# Redesigning a minibinder against a halobacterial protein

The target is a sugar metabolism cluster protein from Halobacteria.

Target sequence: MGSTVIYEDEDTFDDGSRYEMIATGVPKSDDYPEGVKYRFQYMAEDGRTLLRFDNFPDHPNVDRHHYHTPDGVYDDIEYTGLKAHIQEFHTEMDDRRKR

Starting binder sequence: QVKFRSISDREFNRYLELLYEAAKKGEEALKEAVREIVEELKDYLTPDQLEAFILDLLTKVRKKFKAQGISTDMFSRAEDFVSEVLR

A model of the two together, with the target as the first chain:
Amino acid sequence: MGSTVIYEDEDTFDDGSRYEMIATGVPKSDDYPEGVKYRFQYMAEDGRTLLRFDNFPDHPNVDRHHYHTPDGVYDDIEYTGLKAHIQEFHTEMDDRRKR
Amino acid sequence: QVKFRSISDREFNRYLELLYEAAKKGEEALKEAVREIVEELKDYLTPDQLEAFILDLLTKVRKKFKAQGISTDMFSRAEDFVSEVLR
Repeated sequence: MGSTVIYEDEDTFDDGSRYEMIATGVPKSDDYPEGVKYRFQYMAEDGRTLLRFDNFPDHPNVDRHHYHTPDGVYDDIEYTGLKAHIQEFHTEMDDRRKR
Repeated sequence: QVKFRSISDREFNRYLELLYEAAKKGEEALKEAVREIVEELKDYLTPDQLEAFILDLLTKVRKKFKAQGISTDMFSRAEDFVSEVLR
């Protein structure tokens, strides 16, 4: 047994876009030194990723905490705590929705 | 090193009910319910994990209060209280 759900949220907006957020507690390891595994994703109606924060180890060319946009993958993001990271995702998603 | 365990859907719903009923009584009862959850889970979740877990619960209770037209002012202070308890 290695994980438990810590945070889960989802919603669909009037234009059909939506977000899905999940964070799980996992044993601390080299892959997950904070003991957290998360994926927060904001998607267009057709499923195209508009913004995703995750710390999955699948991207060896970027830092563990990174984000995705339609333009690429970036790691100029800082993890300071799971609550703060959740709030930052909402802020960035809301900013993109105002355009 | 904390001792890891899963939190079942039944346990999660019990915590929701605890916080919802406490919030109906007022901010002081809500903070006490937060302390009870912290005490139960502090050996199984890190402070970072537990803070976010209680944030999830509080957000869900806040949404229920908002849907009922009840003031949600206490929830921001409860969220700050969680962070202070876990500091």

All structures and outcomes described here are computed predictions, and none has been measured in the laboratory.

## 1. E51→Q

E51, on helix 3 of the binder, rests against target K83. Changing it to glutamine is predicted to weaken binding. The variant cannot be placed reliably on the target, so its contacts offer no explanation. The starting sequence remains the working design.

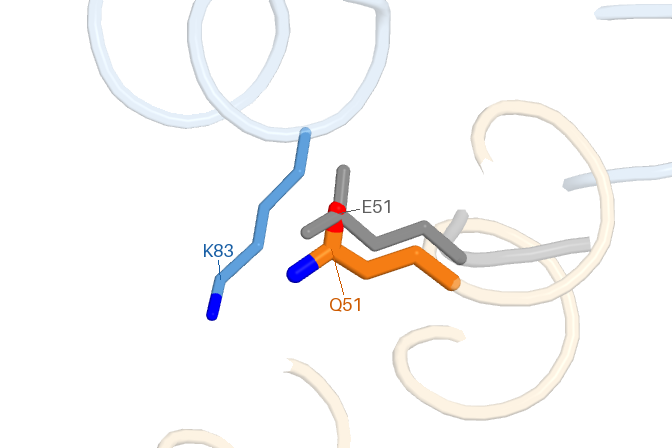
Binder E51→Q beside target K83, with the old side chain in gray, the new one in orange and the target in blue. Dashes in these pictures mark polar contacts in a single prediction; the discussion ignores those that don't recur across predictions.

## 2. E51→S

The same glutamate beside target K83 now becomes a small, polar serine. This is predicted to be harmless, but brings no gain and is not kept. S51 still touches K83, and binder K63 adds a hydrogen bond to the backbone of target E10. A negative charge seems dispensable here, so its loss alone cannot explain the glutamine result.

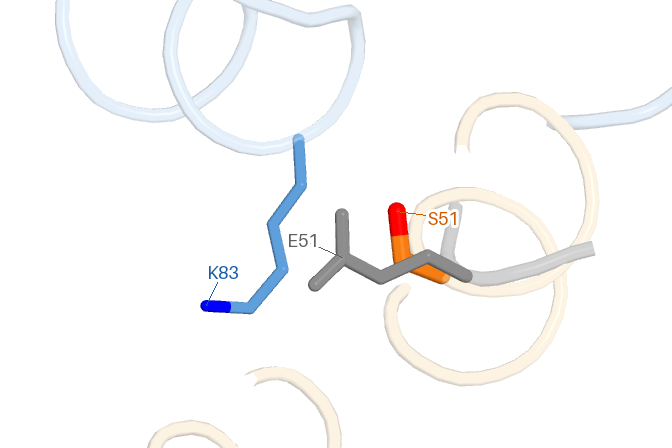
Binder E51→S beside target K83.

## 3. S6→E and F53→Y

Binder loop residue S6 hydrogen-bonds to the backbone of target S3, while F53 on helix 3 lies against target I6. With glutamate and tyrosine in their places, the variant ranks better and becomes the working design.

Y53 preserves the aromatic contact with I6, E6 only grazes target S3 and T4, and binder K63 bonds to the backbone of target E10. The serine's hydrogen bond appears expendable, but neither change can be credited separately.

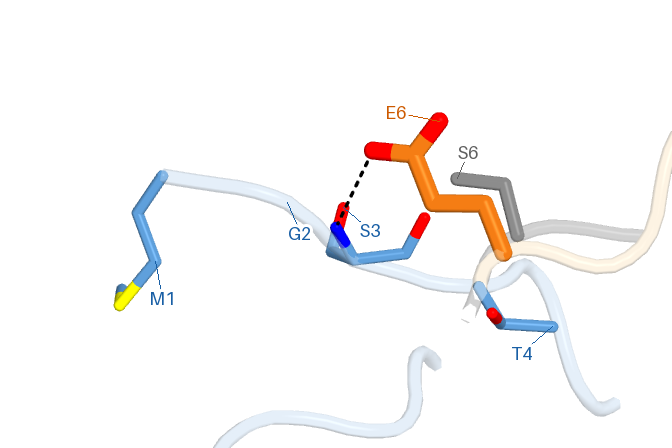
Binder S6→E with target M1, G2, S3 and T4.

## 4. E6→D and T59→S

Both changes shorten binder side chains at the fringe of the interface: E6 brushes target S3 and T4, and T59 on helix 3 brushes target Y7 and D9. Predicted affinity is far lower, and the pair is dropped. No dependable bound arrangement emerges, and such light original contacts do not explain so large a loss.

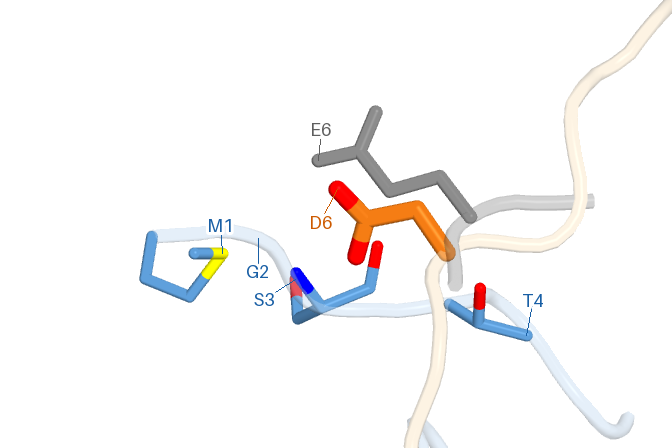
Binder E6→D with target M1, G2, S3 and T4.

## 5. D56→N

In the working design, D56 on helix 3 lies against target Y7 and hydrogen-bonds to the backbone of target E8. Asparagine is predicted to strengthen binding and is carried forward.

N56 stays against Y7 but bonds to the backbone of target I6 instead, while binder K63 loses its bond to target E10. Unlike a charged aspartate, an amide can donate a hydrogen bond to a backbone carbonyl, which may suit this target strand better.

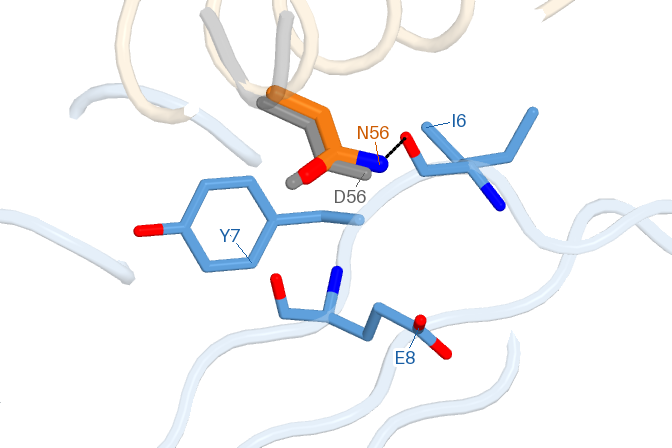
Binder D56→N with target I6, Y7 and E8.

## 6. E51→T and A52→M

These neighbors on binder helix 3 touch target K83 and L82, respectively. Replacing them with threonine and methionine is predicted to be very damaging, and neither is kept.

T51 has no lasting target contact, while M52 reaches target I6, Y7, L82 and K83. Binder F4 and Q49 also gain contacts, but binder D48 loses its hold on target Y79, G81 and the L82 backbone. The longer methionine may push that part of the helix out of place, although the threonine could contribute too.

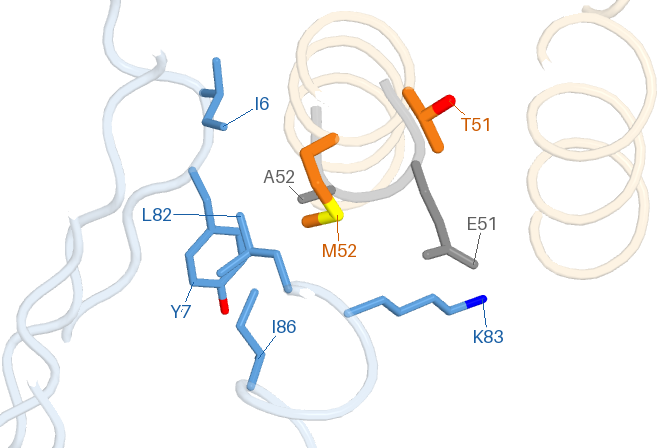
Binder E51→T and A52→M with target I6, Y7, L82, K83 and I86.

## 7. R10→E

R10, on binder helix 1, makes no persistent contact with the target. Reversing its charge is predicted to be tolerated, with about the same rank. Glutamate makes no lasting contact either, which probably explains the indifference. The working design keeps R10.

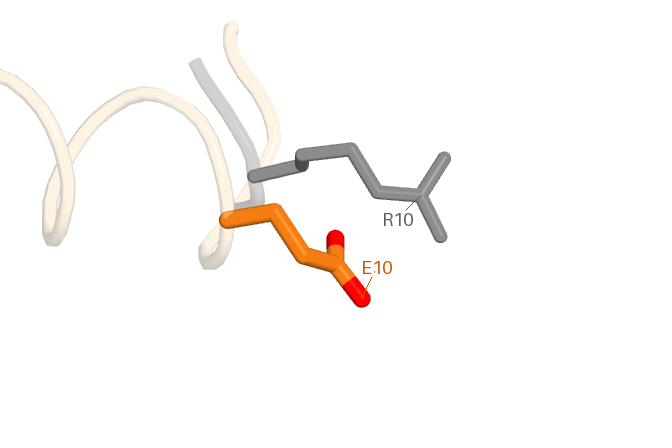
Binder R10→E, with no target residue near enough to draw.

## 8. D48→Q and S83→Y

D48 on binder helix 3 sits against target G81 and L82 and hydrogen-bonds to target Y79 and the L82 backbone. Binder S83, on helix 4, hydrogen-bonds to target K83. With glutamine and tyrosine here, the variant ranks far worse and is discarded.

The modelled complex is too uncertain to read. Both original bonding groups sit on short side chains, so larger replacements may disturb their geometry, but either change could be responsible.

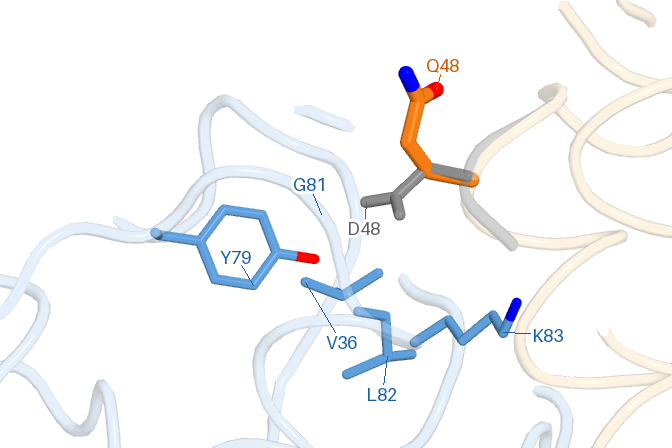
Binder D48→Q, overlaid on the earlier design's pose, with target V36, Y79, G81, L82 and K83.

## 9. E51→V and D80→L

Two acidic binder residues become hydrophobic: E51, which rests on target K83, and D80 on helix 4, which only skims it. The pair is predicted to be harmful and is left behind. V51 still meets K83, whereas L80 has no stable contact. Removing both polar groups may leave the lysine in less favorable surroundings.

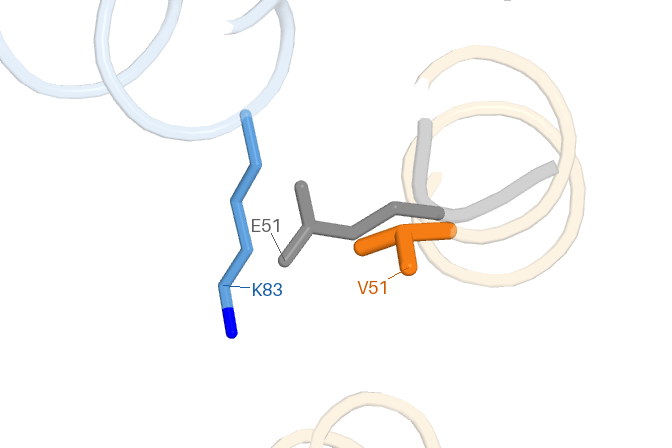
Binder E51→V beside target K83.

## 10. L45→F and Y53→E

Binder L45, in a loop, and Y53, on helix 3, both press against target I6. Changing them to phenylalanine and glutamate is predicted to weaken binding greatly, so both originals stay. The variant finds no convincing position on the target. A charge beside the nonpolar isoleucine is a plausible cause, as is crowding by the new ring.

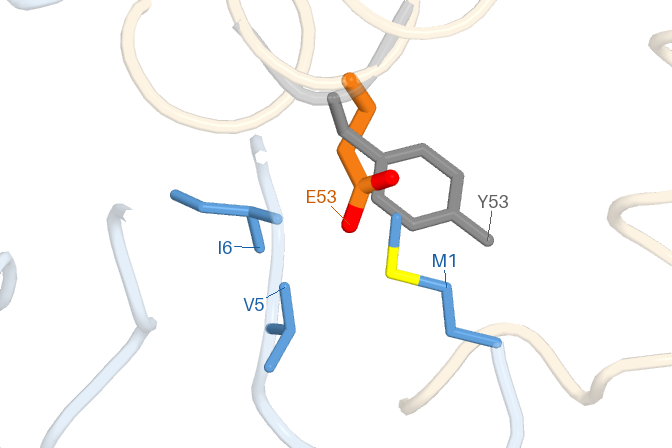
Binder Y53→E with target M1, V5 and I6.

## 11. E6→F and I7→Q

In the binder's N-terminal loop, E6 lightly touches target S3 and T4, while I7 lies against T4 and bonds to it through its own backbone. With phenylalanine and glutamine, predicted affinity is about unchanged, and the pair is not adopted.

Neither new residue holds a target contact, and binder F4 leaves target G2 and S3, though binder K63 regains its bond to the backbone of target E10. These loop contacts may contribute little, or their loss may be offset.

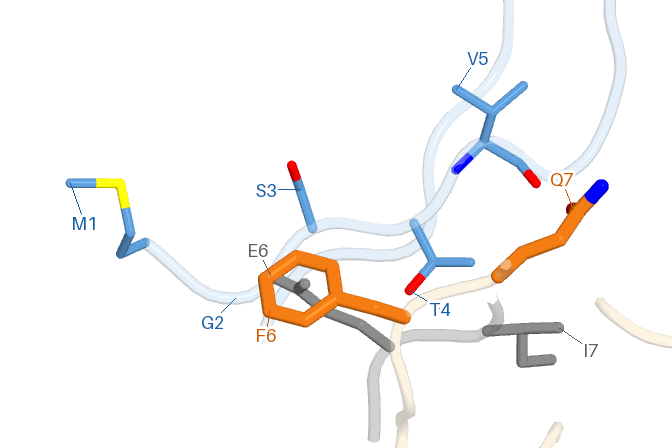
Binder E6→F and I7→Q with target M1, G2, S3, T4 and V5.

## 12. D48→G and E79→R

Binder D48 bonds to target Y79 and the L82 backbone, and binder E79 on helix 4 uses its own backbone to bond to target K83. Glycine and arginine together are predicted to be very harmful and are rejected.

No trustworthy complex results. Glycine removes the bonding side chain and can loosen a helix, while arginine brings positive charge near a lysine. Either could account for the loss.

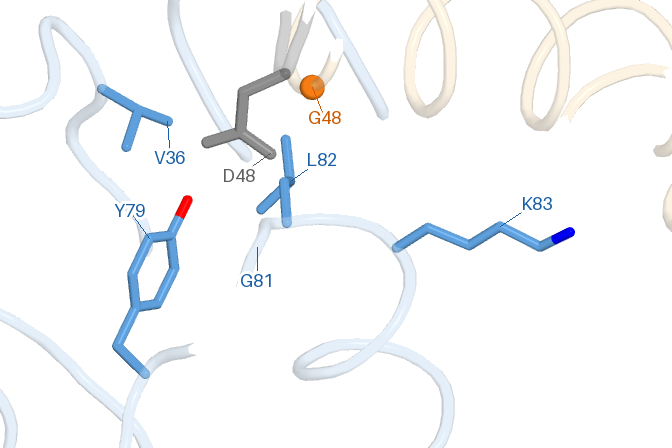
Binder D48→G with target V36, Y79, G81, L82 and K83.

## 13. E79→Y

Here binder E79, with its backbone bond to target K83, changes alone. The tyrosine variant ranks worse, so glutamate stays. The backbone bond survives, and binder F4 gains contact with target V26 and P27. These contacts do not explain the decline, but glutamate may offer a longer-range attraction to K83 that tyrosine lacks.

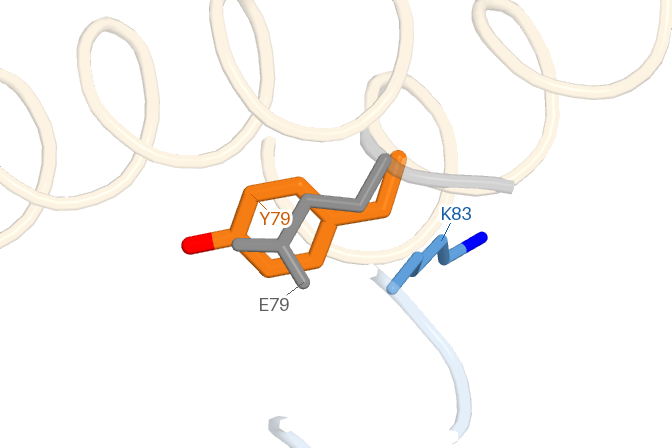
Binder E79→Y beside target K83.

## 14. V85→I

V85 on binder helix 4 has no sustained contact with the target. The slightly larger isoleucine is predicted to be harmless but no help, and is not retained. It also stays out of the interface, where a conservative change would be expected to matter little.

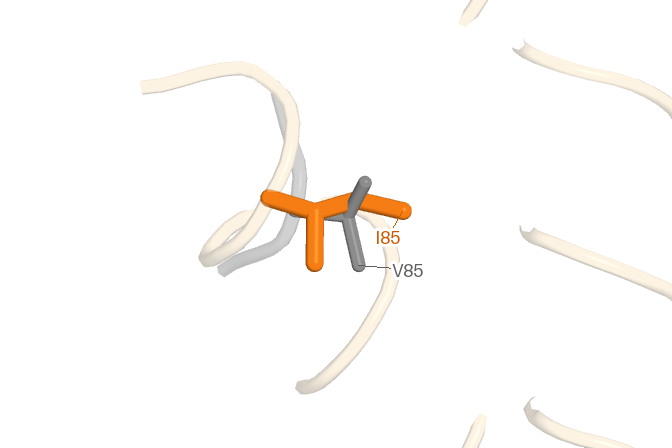
Binder V85→I, with no target residue near enough to draw.

## 15. A52→W and E79→D

Binder A52 sits against target L82, and the backbone of binder E79 bonds to target K83. With tryptophan and aspartate, predicted affinity is much lower, and the working design stands.

The variant's placement is unreliable. Aspartate preserves the charge, whereas tryptophan adds great bulk, so crowding at position 52 is a reasonable guess. That fits the methionine variant too, although neither tests position 52 alone.

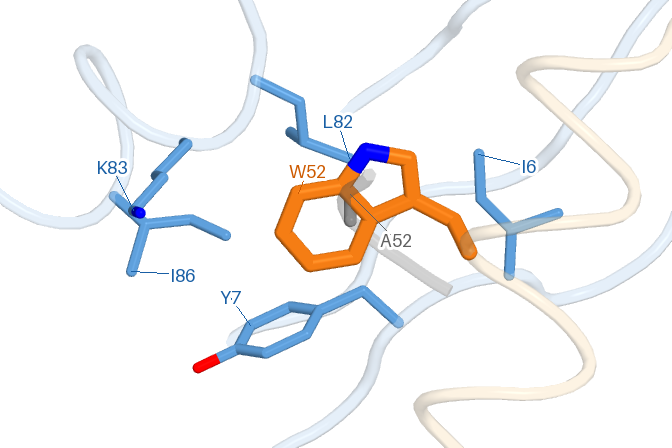
Binder A52→W with target I6, Y7, L82, K83 and I86.

## 16. S83→L

Binder S83 hydrogen-bonds to target K83. Leucine in its place is predicted to be highly damaging and is not kept. L83 makes no lasting target contact, and a new salt bridge from binder E51 to K83 does not compensate. A small hydroxyl-bearing side chain seems important here, consistent with the earlier variant containing S83→Y.

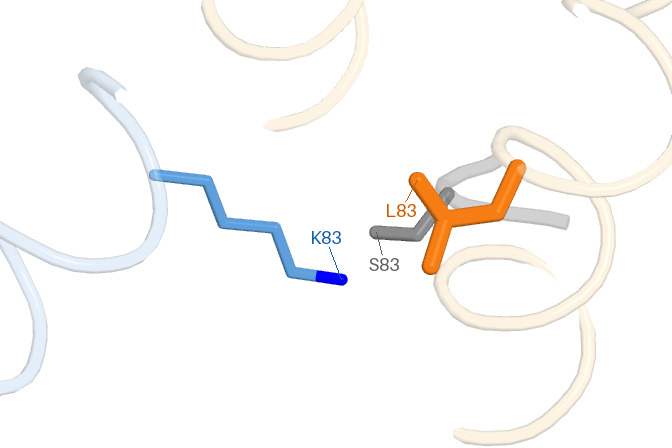
Binder S83→L beside target K83.

## 17. E51→D

Binder E51, lying against target K83, is shortened by one carbon while keeping its charge. The change is predicted to be advantageous and joins the working design.

D51 retains the contact and forms a salt bridge with K83, and binder K60 gains one with target E8. The shorter side chain probably positions its charge better. If glutamate's charge was poorly used, that would also explain why serine could replace it.

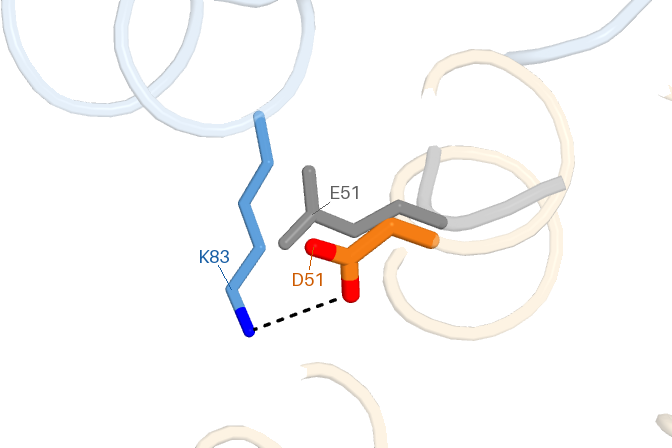
Binder E51→D beside target K83.

## 18. K3→H and F75→V

Neither K3 in the binder's N-terminal loop nor F75 on helix 4 is in regular contact with the target. Changing them to histidine and valine is predicted to be helpful, and both are kept.

The new residues also lack lasting target contacts. Binder K63 recovers its bond to the backbone of target E10, but that bond also appears in variants with unchanged rank. The contacts therefore leave this gain unexplained.

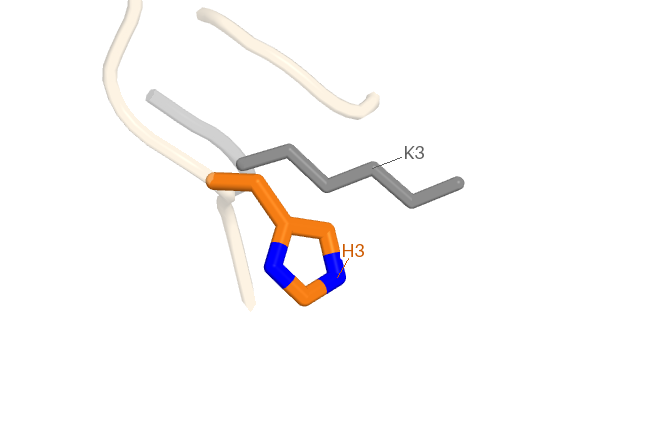
Binder K3→H, with no target residue near enough to draw.

## The resulting design

The best design carries K3→H, S6→E, E51→D, F53→Y, D56→N and F75→V. It ranks far better than the start, and its interface is predicted with confidence.

Final binder sequence: QVHFREISDREFNRYLELLYEAAKKGEEALKEAVREIVEELKDYLTPDQLDAYILNLLTKVRKKFKAQGISTDMVSRAEDFVSEVLR

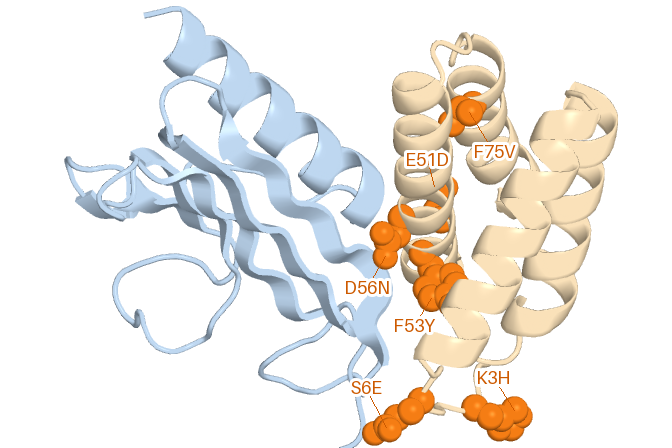
The final complex, with the target in pale blue, the binder in pale orange and side chains that differ from the start as orange spheres.

## What this target wants from a binder

The predictions favor an interface carried mainly by binder helix 3. Binder L45, Q49 and Y53 cover target I6, A52 meets target L82, and L55 lies against target Y7 and I86. Paired changes suggest keeping leucine at 45, an aromatic ring at 53 and a small side chain at 52.

Short polar side chains are favored around this patch. Binder D48 bonds to target Y79 and the L82 backbone, and both variants that replace it, each alongside another change, rank far worse. At binder position 56, asparagine is preferred to aspartate against the target's strand, where binder K60 and K63 continue the contacts along target E8 to E10.

Around target K83, the predictions favor aspartate at binder position 51, glutamate at 79 and serine at 83. They argue against glutamine at 51, tyrosine at 79 and especially leucine at 83. Binder positions 10 and 85 tolerate the changes tried, while H3 with V75 is favored without any direct contact to explain it.